# An antibody Fv against a bacterial AAA+ ATPase domain

The target is a bacterial protein containing an AAA+ ATPase domain. The binding site spans a helix, the loop and strand that follow it, and part of a second helix.

Target sequence: MEWIGRAENLVIAGPSGTGKSHFVEGLAHAAIENDLRVAWFTLETLTAAIAKTKIDNSTARTVARICRADLIVIDDIGMLPAGTDAAEAFYRIIDAAYERRSIAVTSNIHPSGFDTIMPKTLATAAVDRLLHHAHLVLTTGDSHRLAQALAGKGVIPLN

Starting Fv: VH: QVQLVQSGAEVKKPGASVKVSCKASGYTFTDHYINWMRQAPGQGLEWMGWIDAKDGETTYADKFQGRVTFTLDTSISTAYMELSRLRSDDTAVYYCARSLRDSDSRIFFYWGQGTLVTVSS VL: DVVMTQSPLSLPVTLGQPASISCRSSQSLKEDFGFTHLHWYLQKPGQSPQLLIYLVSFRYSGVPDRFSGSGSGTDFTLKISRVEAEDVGVYYCMQDDEDTATFGQGTKLEIK

The two are predicted to dock like this:
């Protein structure tokens, strides 16, 4: 959990069904039991949450509320094409959390390819912030290997 | 390491008041809520309300509104539950429990040992 | 107000056999930060309640993996894959939101 205390990010990229979501559920589980606050979204549910705030002009307040979490999970990036609203929601959270809170992302595509599923300007800005202090892990379908790779990068708490 | 230690058993007469203490250790007292529950003999658990240890904000379950008061002494990391105008059906074990740091979440990870309050004439 | 209804209220089980406890809410439970706030506690004879499962499916540290939770909306289930003698006690589901917490009536698990 020390990487969360340092506001570092985690990005797990690889084919669907390779244990990414399961591993990040385990991280959320461990974080909560270490008295850390966790927020959990898919890109779709995050987009819906931010879109609702435009109706009542509460976007800044809602982003601030989400960023009170110590760990913000954004699951299932790249499962479906994303529009401008999804890219904006993603960027708003990444930007607000930058160097203050940890973000864990799971994706079926490499972050360098996010501009193929969302507008390039927003994708580039979000990825630059996301990866600045990130642990990037590429999966091959073996959840045991995923756990070992992440441990080797110091993602698992040492104390 | 987190511990909640409650005051000892009490015997009261109808119409009296009781004040149960819950002393916390192993964490930063003002970062968490303290919840109070009770359990009548042979019955299920009943939530009574919570107090925010940071600012003393309270919420009481409707059933206890007007009879229960939660207070704090942050200098000794202690929460108190006072129940007034006691009736015989207030005979129960009273528990304190600590929830998560999140003010919107009431997951009771840690419970006190319970305090038996007996109300009898 | 949300009402939590457990079934069965009494559950005699043969050692080594599975057990299943149902918890139903009177309305769909609110999700907060993507989590459904439904939890399970065990009160062993003579003890304080202890947390088993939180947020529907997360096992609390030290809880054996024979315990599992599932469900959504209004219907939630606690399962014990193989009942052991130490599992005897009363099981409670609970929901919480910003203003309330509501327990089910309890399910008393006994070895027959």
């Amino acid at each position: 959990m020390e990487w969360i205390g340092r506001a570092e990010n985690l990005v797990i990229a690889g084919p669907s069904g390779t244990g990414k979501s399961h591993f990040v559920e385990g991280l959320a589980h461990a974080a909560i039991e270490n008295d850390l606050r966790v927020a959990w979204f898919t890109l779709e549910t995050l987009t819906a949450a931010i879109a609702k705030t435009k109706i009542d002009n509460s976007t800044a307040r809602t982003v601030a509320r989400i960023c009170r979490a110590d760990l913000i999970v954004i699951d299932d990036i790249g499962m479906l094409p994303a529009g401008t609203d999804a890219a904006e929601a993603f960027y708003r959270i990444i930007d607000a959390a930058y160097e203050r809170r940890s973000i864990a992302v799971t994706s079926n595509i490499h972050p360098s390819g996010f501009d193929t599923i969302m507008p390039k300007t927003l994708a580039t800005a979000a990825v630059d912030r996301l990866l600045h202090h990130a642990h990037l892990v590429l999966t091959t379908g073996d959840s045991h290997r995923l756990a070992q790779a992440l441990a080797g990068k110091g993602v698992i708490p040492l104390n | 390491q987190v511990q909640l230690v409650q005051s000892g058993a009490e015997v009261k007469k109808p119409g009296a008041s009781v004040k149960v203490s819950c002393k916390a250790s192993g964490y930063t007292f003002t970062d968490h809520y303290i919840n109070w529950m009770r359990q009548a003999p042979g019955q299920g658990l009943e939530w009574m309300g919570w107090i925010d240890a940071k600012d003393g904000e309270t919420t009481y379950a409707d059933k206890f509104q007007g009879r229960v008061t939660f207070t704090l002494d942050t200098s000794i990391s202690t929460a108190y539950m006072e129940l007034s105008r006691l009736r015989s059906d207030d005979t129960a074990v009273y528990y304190c429990a600590r929830s998560l740091r999140d003010s919107d979440s009431r997951i009771f990870f840690y419970w006190g040992q319970g305090t038996l309050v007996t109300v009898s004439s | 107000d949300v009402v939590m209804t457990q079934s069965p209220l009494s559950l005699p089980v043969t050692l080594g056999q599975p057990a299943s406890i149902s918890c139903r809410s009177s309305q769909s439970l609110k999700e907060d930060f993507g989590f459904t706030h439904l939890h399970w506690y065990l009160q062993k004879p003579g003890q304080s309640p202890q947390l088993l499962i939180y947020l529907v499916s997360f096992r609390y540290s030290g809880v054996p993996d024979r315990f599992s939770g599932s469900g959504s909306g209004t219907d939630f289930t606690l399962k014990i894959s193989r009942v052991e003698a130490e599992d005897v006690g009363v099981y409670y589901c609970m929901q919480d939101d910003e203003d309330t917490a509501t327990f089910g009536q309890g399910t008393k698990l006994e070895i027959k």

Binder residues carry H: for the heavy chain or L: for the light chain, and target residues have no prefix. Numbering is sequential along each chain and follows no antibody scheme. All structures and binding effects here are computed, not measured.

In the starting model, L:Y54, L:F58 and their neighbours meet the helix bearing H29, I32 and E33. L:F33 and L:F35 lie along the strand at V38 to W40, while H:R98 pairs with D35, and L:D32 and H:D104 pair with R65. Each round edits the parent, the best design so far, and is compared with it.

## The periphery

Round 1. Should H:E57D and L:K30P go forward in affinity maturation?

Prediction: Optional; modelled binding seems unaffected.

Neither position holds a steady contact with the target, before or after. L:F33 picks up packing against I66, with no evident benefit. The starting design remains the parent.

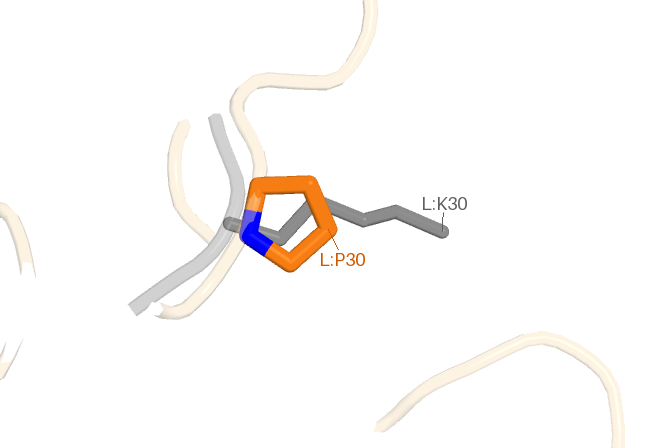
L:K30P is shown with the old side chain gray and the new one orange; target residues, blue in close-ups, are too distant to appear here. Throughout, dashed lines are the polar contacts of just the one model drawn; the text follows the consensus of the predictions, so the two can differ.

## The helix from A28 to E33

Round 2. How would binding shift if the binder took on L:F58W and L:Y60R?

Prediction: It would probably strengthen greatly.

In CDR-L2, L:W58 keeps the phenylalanine's contacts with H29 and I32, and its larger ring also reaches A28. L:R60 only grazes E33, against which the tyrosine packs. In CDR-H3, H:L100 settles onto D35, L36 and R37, while H:D102 eases off R37. The gain could come from either edit or from this shift in the heavy chain's fit. Both edits enter the parent.

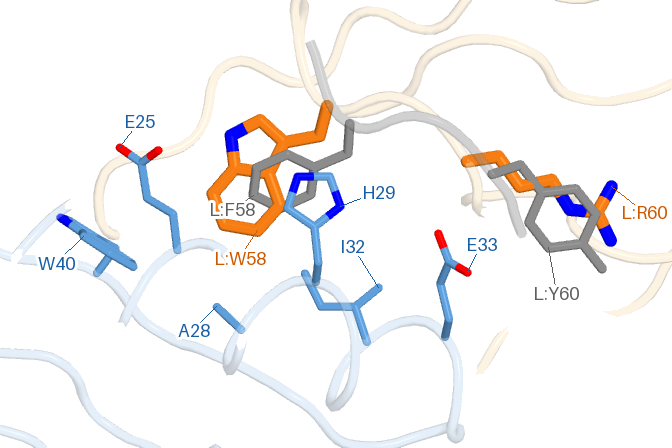
L:F58W and L:Y60R are shown with target residues including A28, H29, I32 and E33.

Round 3. Is binding increased, decreased or unchanged by H:F109Y with L:R59Y?

Prediction: Sharply decreased.

In the parent, H:F109 rests against I32 and E33, and L:R59 brushes H29 and E33. The variant cannot be placed reliably on the target, so its contacts offer no explanation. An added hydroxyl may fit poorly beside hydrophobic I32, but the other tyrosine could equally be responsible. Neither edit is kept.

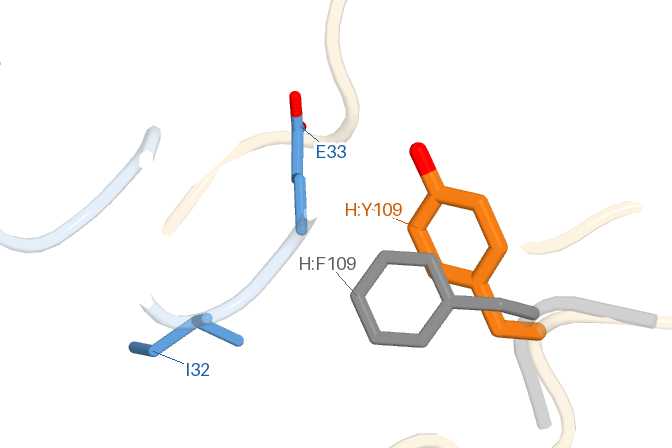
H:F109Y is shown beside target I32 and E33.

## The D35 loop and the adjoining strand

Round 4. Do H:L100N and L:F33E weaken or strengthen binding?

Prediction: They are expected to weaken it severely.

The leucine covers D35, L36 and R37, whereas polar H:N100 barely reaches D35. L:E33 retains the backbone hydrogen bond with W40 and packing on A39 and R65, but loses F41 and I66. It forms a salt bridge to R65 as H:D104 loses its own. Exchanging one salt bridge for another probably does little to repay the lost packing, though the two edits cannot be separated. The parent stands.

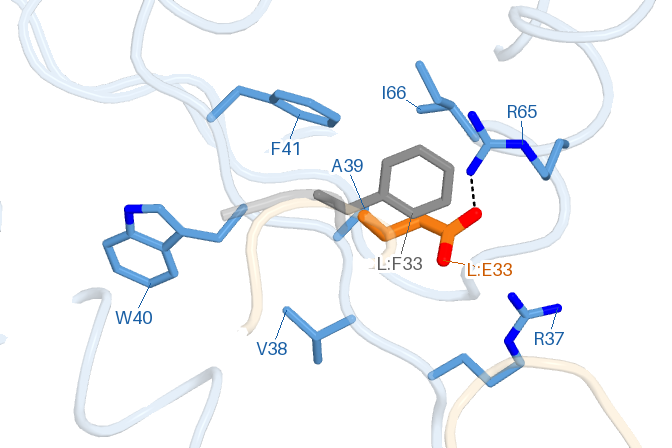
L:F33E is shown with target R37 to F41, R65 and I66.

Round 5. Are H:H32F and L:F33W likely to make the binder stickier?

Prediction: Yes, likely stickier.

H:F32, in CDR-H1, lies against D35 as the histidine does. L:W33, in CDR-L1, keeps A39, I66 and the backbone bond to W40. It exchanges packing on F41 and R65 for R37, R68 and A69, and hydrogen-bonds to the backbone of R65. An indole offers a broader surface than a phenyl ring, plus an NH donor, but the benefit may also come from H:F32. Both edits join the parent.

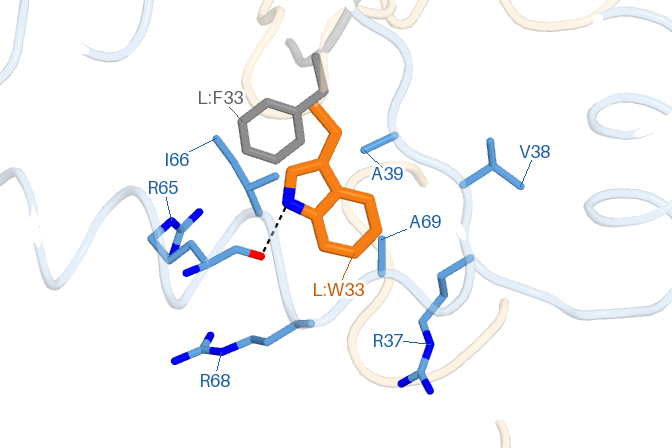
L:F33W is shown among target residues including R37, A39, R65, I66, R68 and A69.

## Around E33 and R37

Round 6. Should H:D102W with H:F109K be considered a gain-of-binding variant?

Prediction: No, it loses a great deal of modelled binding.

H:D102 only skims R37, while the tryptophan lies against R37, R68 and A69. H:K109 gives up the ring's packing on I32 and E33 for a hydrogen bond to the E33 backbone and a salt bridge with D35. Meanwhile H:L100 loses L36 and R37, and L:W33 loses R37. The bulky tryptophan may displace its neighbours, and lysine may be a poor cover for I32. The parent is unchanged.

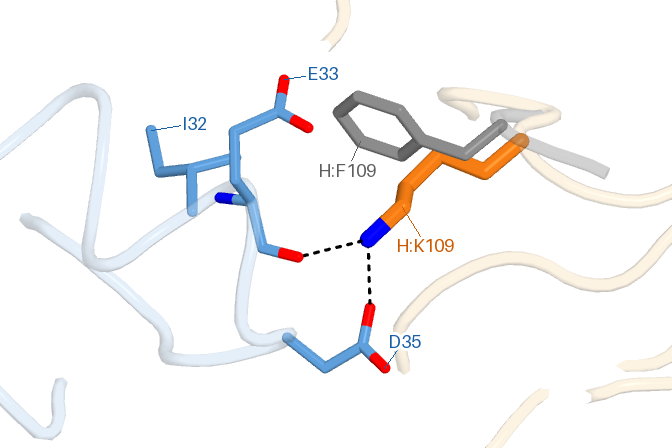
H:F109K is shown with target I32, E33 and D35.

Round 7. Should H:F109Q and L:S61R go forward in affinity maturation?

Prediction: No; they seem to undermine binding badly.

H:Q109 makes only glancing contact with I32 and D35. L:R61 still hydrogen-bonds to E33 and now packs against it, and L:R60 gains a salt bridge to the same residue. These additions apparently cannot compensate. Three different replacements of H:F109 now accompany large losses, which suggests that a plain nonpolar ring suits this spot, although each comes with a second edit. Both edits are dropped.

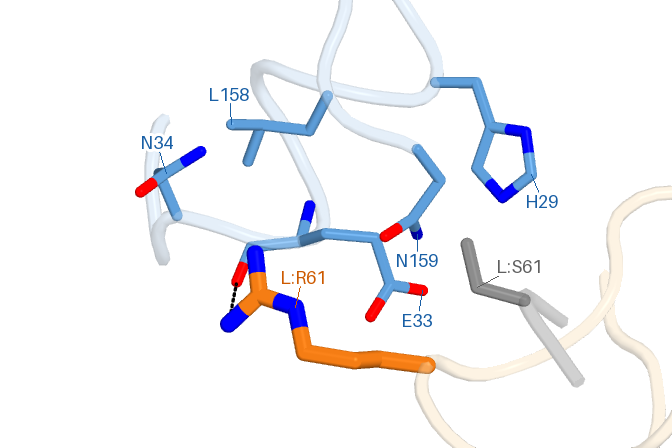
L:S61R is shown with target H29, E33, N34, L158 and N159.

## CDR-L1 along the strand

Round 8. How would binding shift with H:D31N and L:W33N?

Prediction: It would probably not shift.

Neither H:D31 nor its replacement engages the target steadily. L:N33 sheds most of the tryptophan's contacts but holds A39 and the backbone bond to W40, while H:D104 gains a salt bridge with R68. Either the large ring is dispensable or the new charge pair offsets its loss. The parent keeps L:W33.

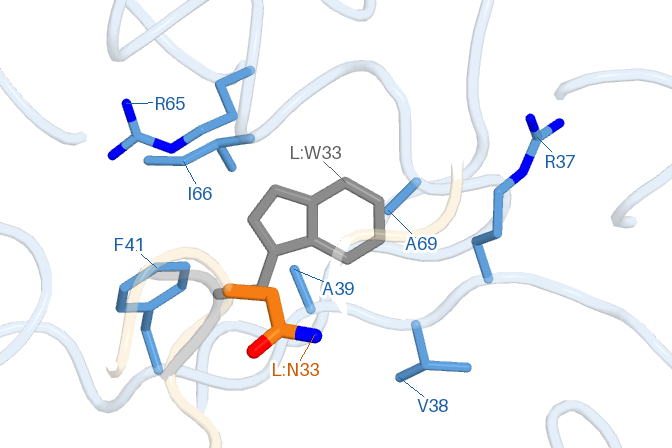
L:W33N is shown with target residues including R37, A39, R65 and I66.

Round 9. Is binding increased, decreased or unchanged by H:R106L with L:W33N?

Prediction: Essentially unchanged.

Heavy position 106 has no lasting contact as arginine or leucine. L:N33 again keeps just A39 and the W40 bond. The backbone of H:D102 gains a hydrogen bond to R37, while H:R101 brings a like charge near that arginine, and these effects may cancel. The parent stays.

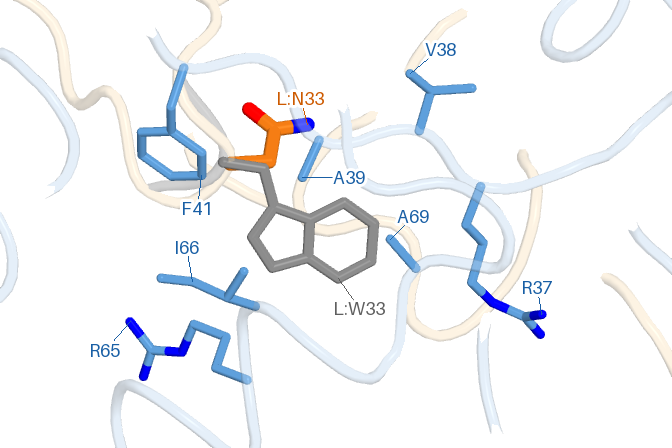
L:W33N is shown near target R37 to A39, F41, R65, I66 and A69.

Round 10. Do L:K30P and L:W33N weaken or strengthen binding?

Prediction: Neither; computed binding is steady.

Proline removes a positive charge that sits near R65 in the parent. L:N33 touches A39 and I66 and preserves the hydrogen bonds to the backbones of W40 and R65. Three neutral results with different partners suggest that the tryptophan's broad packing is not essential. Neither edit is adopted.

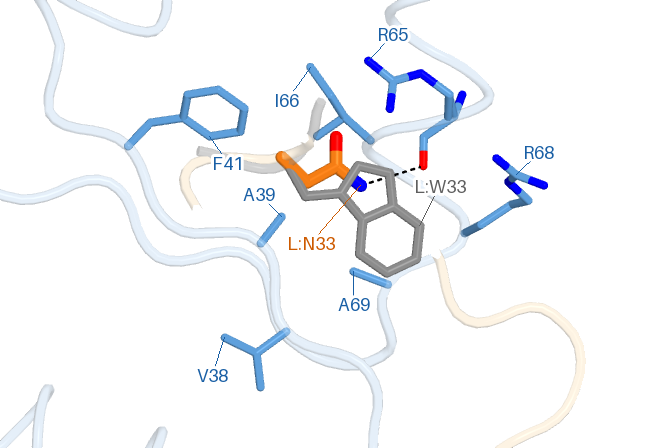
L:W33N is shown with target residues including A39, R65, I66 and R68.

Round 11. Are H:D102S and L:W33M likely to make the binder stickier?

Prediction: No, likely less sticky.

H:S102 grazes R37 just as the aspartate does. L:M33 lies on A39, R65 and I66 and keeps the W40 bond, but its side chain cannot donate a hydrogen bond to R65. Since asparagine is tolerated even without that bond, a likelier cause is H:L100 slipping off L36 and R37, which either edit might bring about. The parent is retained.

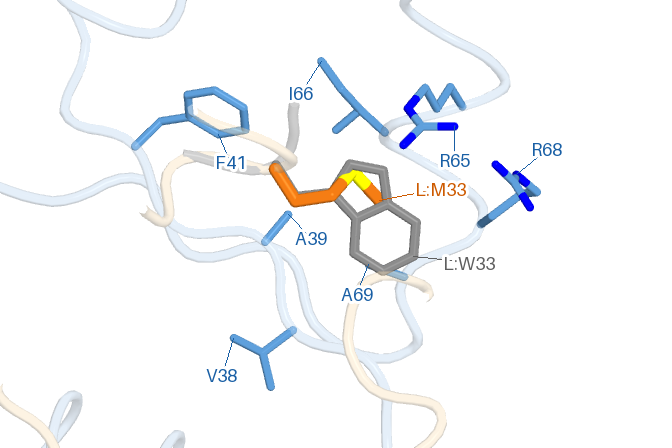
L:W33M is shown with target residues including A39, F41, R65 and I66.

Round 12. Should H:D102I with L:F35L count as a gain-of-binding variant?

Prediction: No, a large loss of binding is expected.

In the parent, L:F35 spreads across V38, A39 and W40, while H:D102 hardly meets R37. The variant has no dependable modelled position on the target, so the cause is uncertain. Leucine may cover the strand less well than a flat ring, or isoleucine may disturb CDR-H3. Both are discarded.

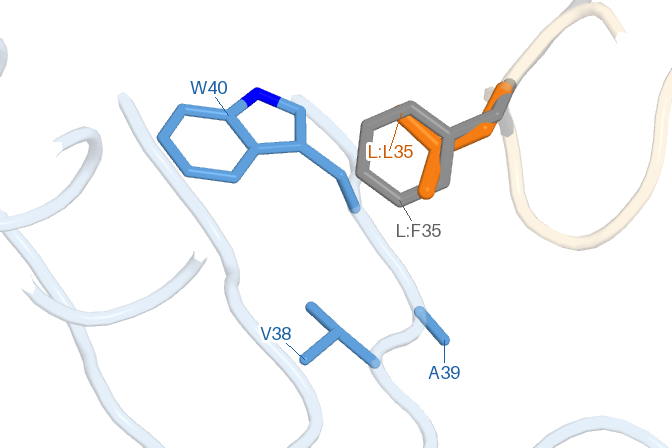
L:F35L is shown against target V38, A39 and W40.

## The surface around I32 and W40

Round 13. Should H:E57K and L:W58F go forward in affinity maturation?

Prediction: Optional; binding seems unaffected.

The charge reversal in CDR-H2 makes no steady contact. Restoring L:F58 preserves packing on A28, H29 and I32, but loses the tryptophan's contact with W40, and a hydrogen bond from L:Y54 to H29 also goes. This tolerance cautions against crediting round 2 to tryptophan alone. The parent keeps L:W58.

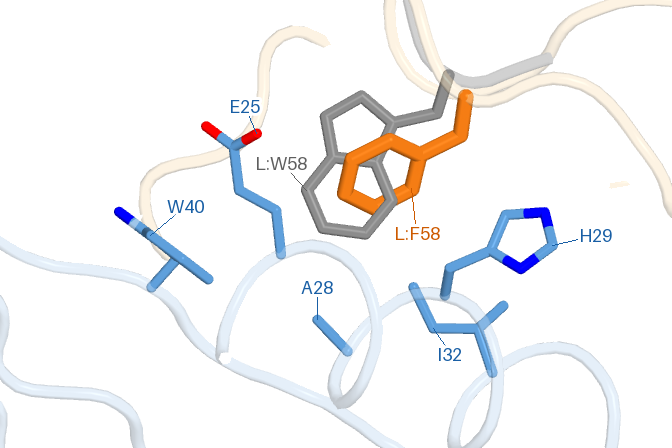
L:W58F is shown with target E25, A28, H29, I32 and W40.

Round 14. How would binding shift with H:I107V and L:G34A?

Prediction: It would likely weaken.

H:I107 lightly touches I32, and L:G34 lightly touches W40 and F41. Neither replacement holds these contacts. L:W33 gains F41 but loses R37 and its bond to R65, and H:L100 loses L36. Glycine permits backbone shapes that other residues resist, so alanine may reshape CDR-L1, though the valine could contribute. The parent stands.

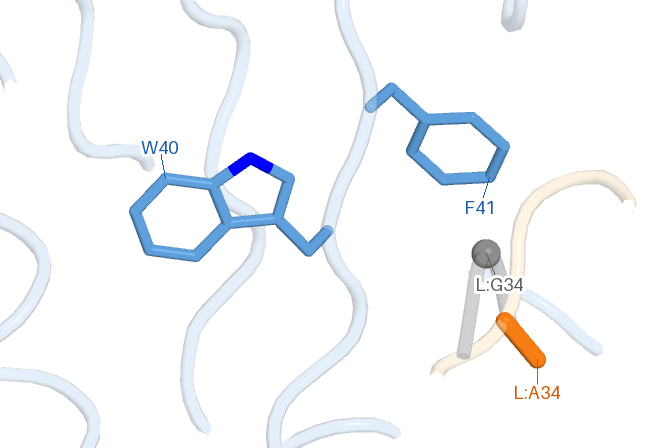
L:G34A is shown beside target W40 and F41.

Round 15. Is binding increased, decreased or unchanged by H:I107L with L:W58F?

Prediction: About unchanged.

H:L107 maintains the faint contact with I32. L:F58 loses A28 and W40 but still covers H29 and I32, which suggests that covering these two is the ring's main job. Neither edit is carried forward.

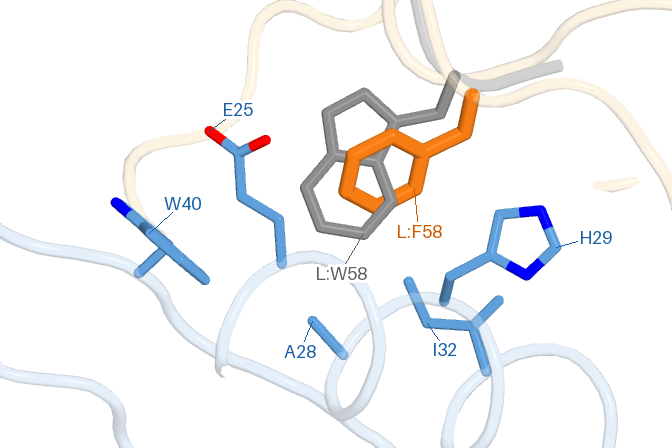
L:W58F is shown near target H29 and I32, along with E25, A28 and W40.

Round 16. Do L:G34M and L:F35A weaken or strengthen binding?

Prediction: They are expected to weaken it.

L:M34 gains packing against W40, but L:A35 loses the phenylalanine's hold on V38 to W40. L:W33 now leans on W40 and F41, giving up R37 and its hydrogen bonds to W40 and R65. The loop seems to slip out of alignment with the strand, through loss of the glycine, the ring or both. The parent is unchanged.

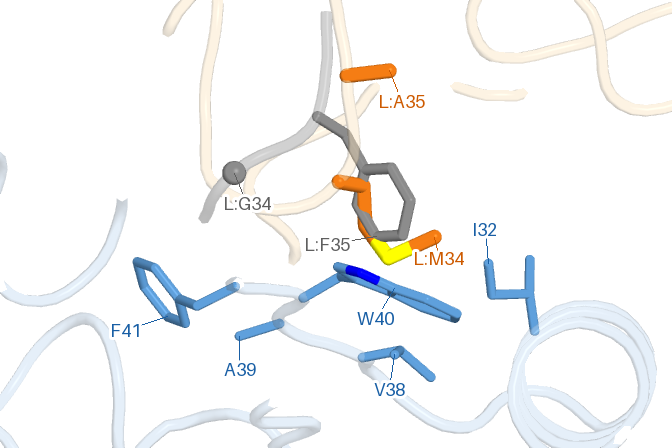
L:G34M and L:F35A are shown with target I32 and V38 to F41.

## The whole interface

The best design is the one made in round 5, carrying H:H32F, L:F33W, L:F58W and L:Y60R. It is predicted to bind far better than the start, and its interface is modelled with confidence.

Final Fv: VH: QVQLVQSGAEVKKPGASVKVSCKASGYTFTDFYINWMRQAPGQGLEWMGWIDAKDGETTYADKFQGRVTFTLDTSISTAYMELSRLRSDDTAVYYCARSLRDSDSRIFFYWGQGTLVTVSS VL: DVVMTQSPLSLPVTLGQPASISCRSSQSLKEDWGFTHLHWYLQKPGQSPQLLIYLVSWRRSGVPDRFSGSGSGTDFTLKISRVEAEDVGVYYCMQDDEDTATFGQGTKLEIK

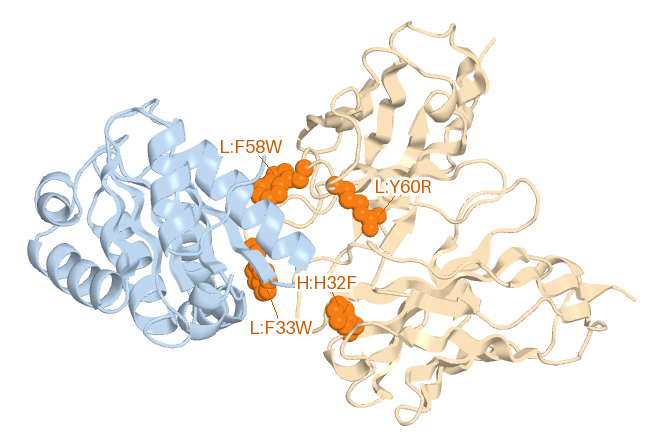
The final complex is shown with the target pale blue, the binder pale orange and the side chains that differ from the start as orange spheres.

## What this target wants

Because every round pairs two edits, the preferences of single positions are inferences. On the helix, the predictions favor aromatic cover for H29, I32 and E33: H:F109, L:Y54, and either tryptophan or phenylalanine at light position 58, with L:S61 hydrogen-bonding to E33. L:R60 is favored as part of the largest gain, despite making little contact.

At the loop, they favor nonpolar H:L100 across D35 to R37, with H:F32 and the H:R98 salt bridge at D35. Along the strand, they favor a backbone bond from light position 33 to W40, followed by flexible L:G34 and aromatic L:F35, while L:D32 pairs with R65. Tryptophan and asparagine both serve at light position 33.

The predictions disfavor polar or charged replacements for H:F109, smaller side chains at L:F35, and changes that loosen H:L100. Variants that replace H:D102 or L:G34 also fare worse. New salt bridges do not rescue predicted binding when this packing is lost.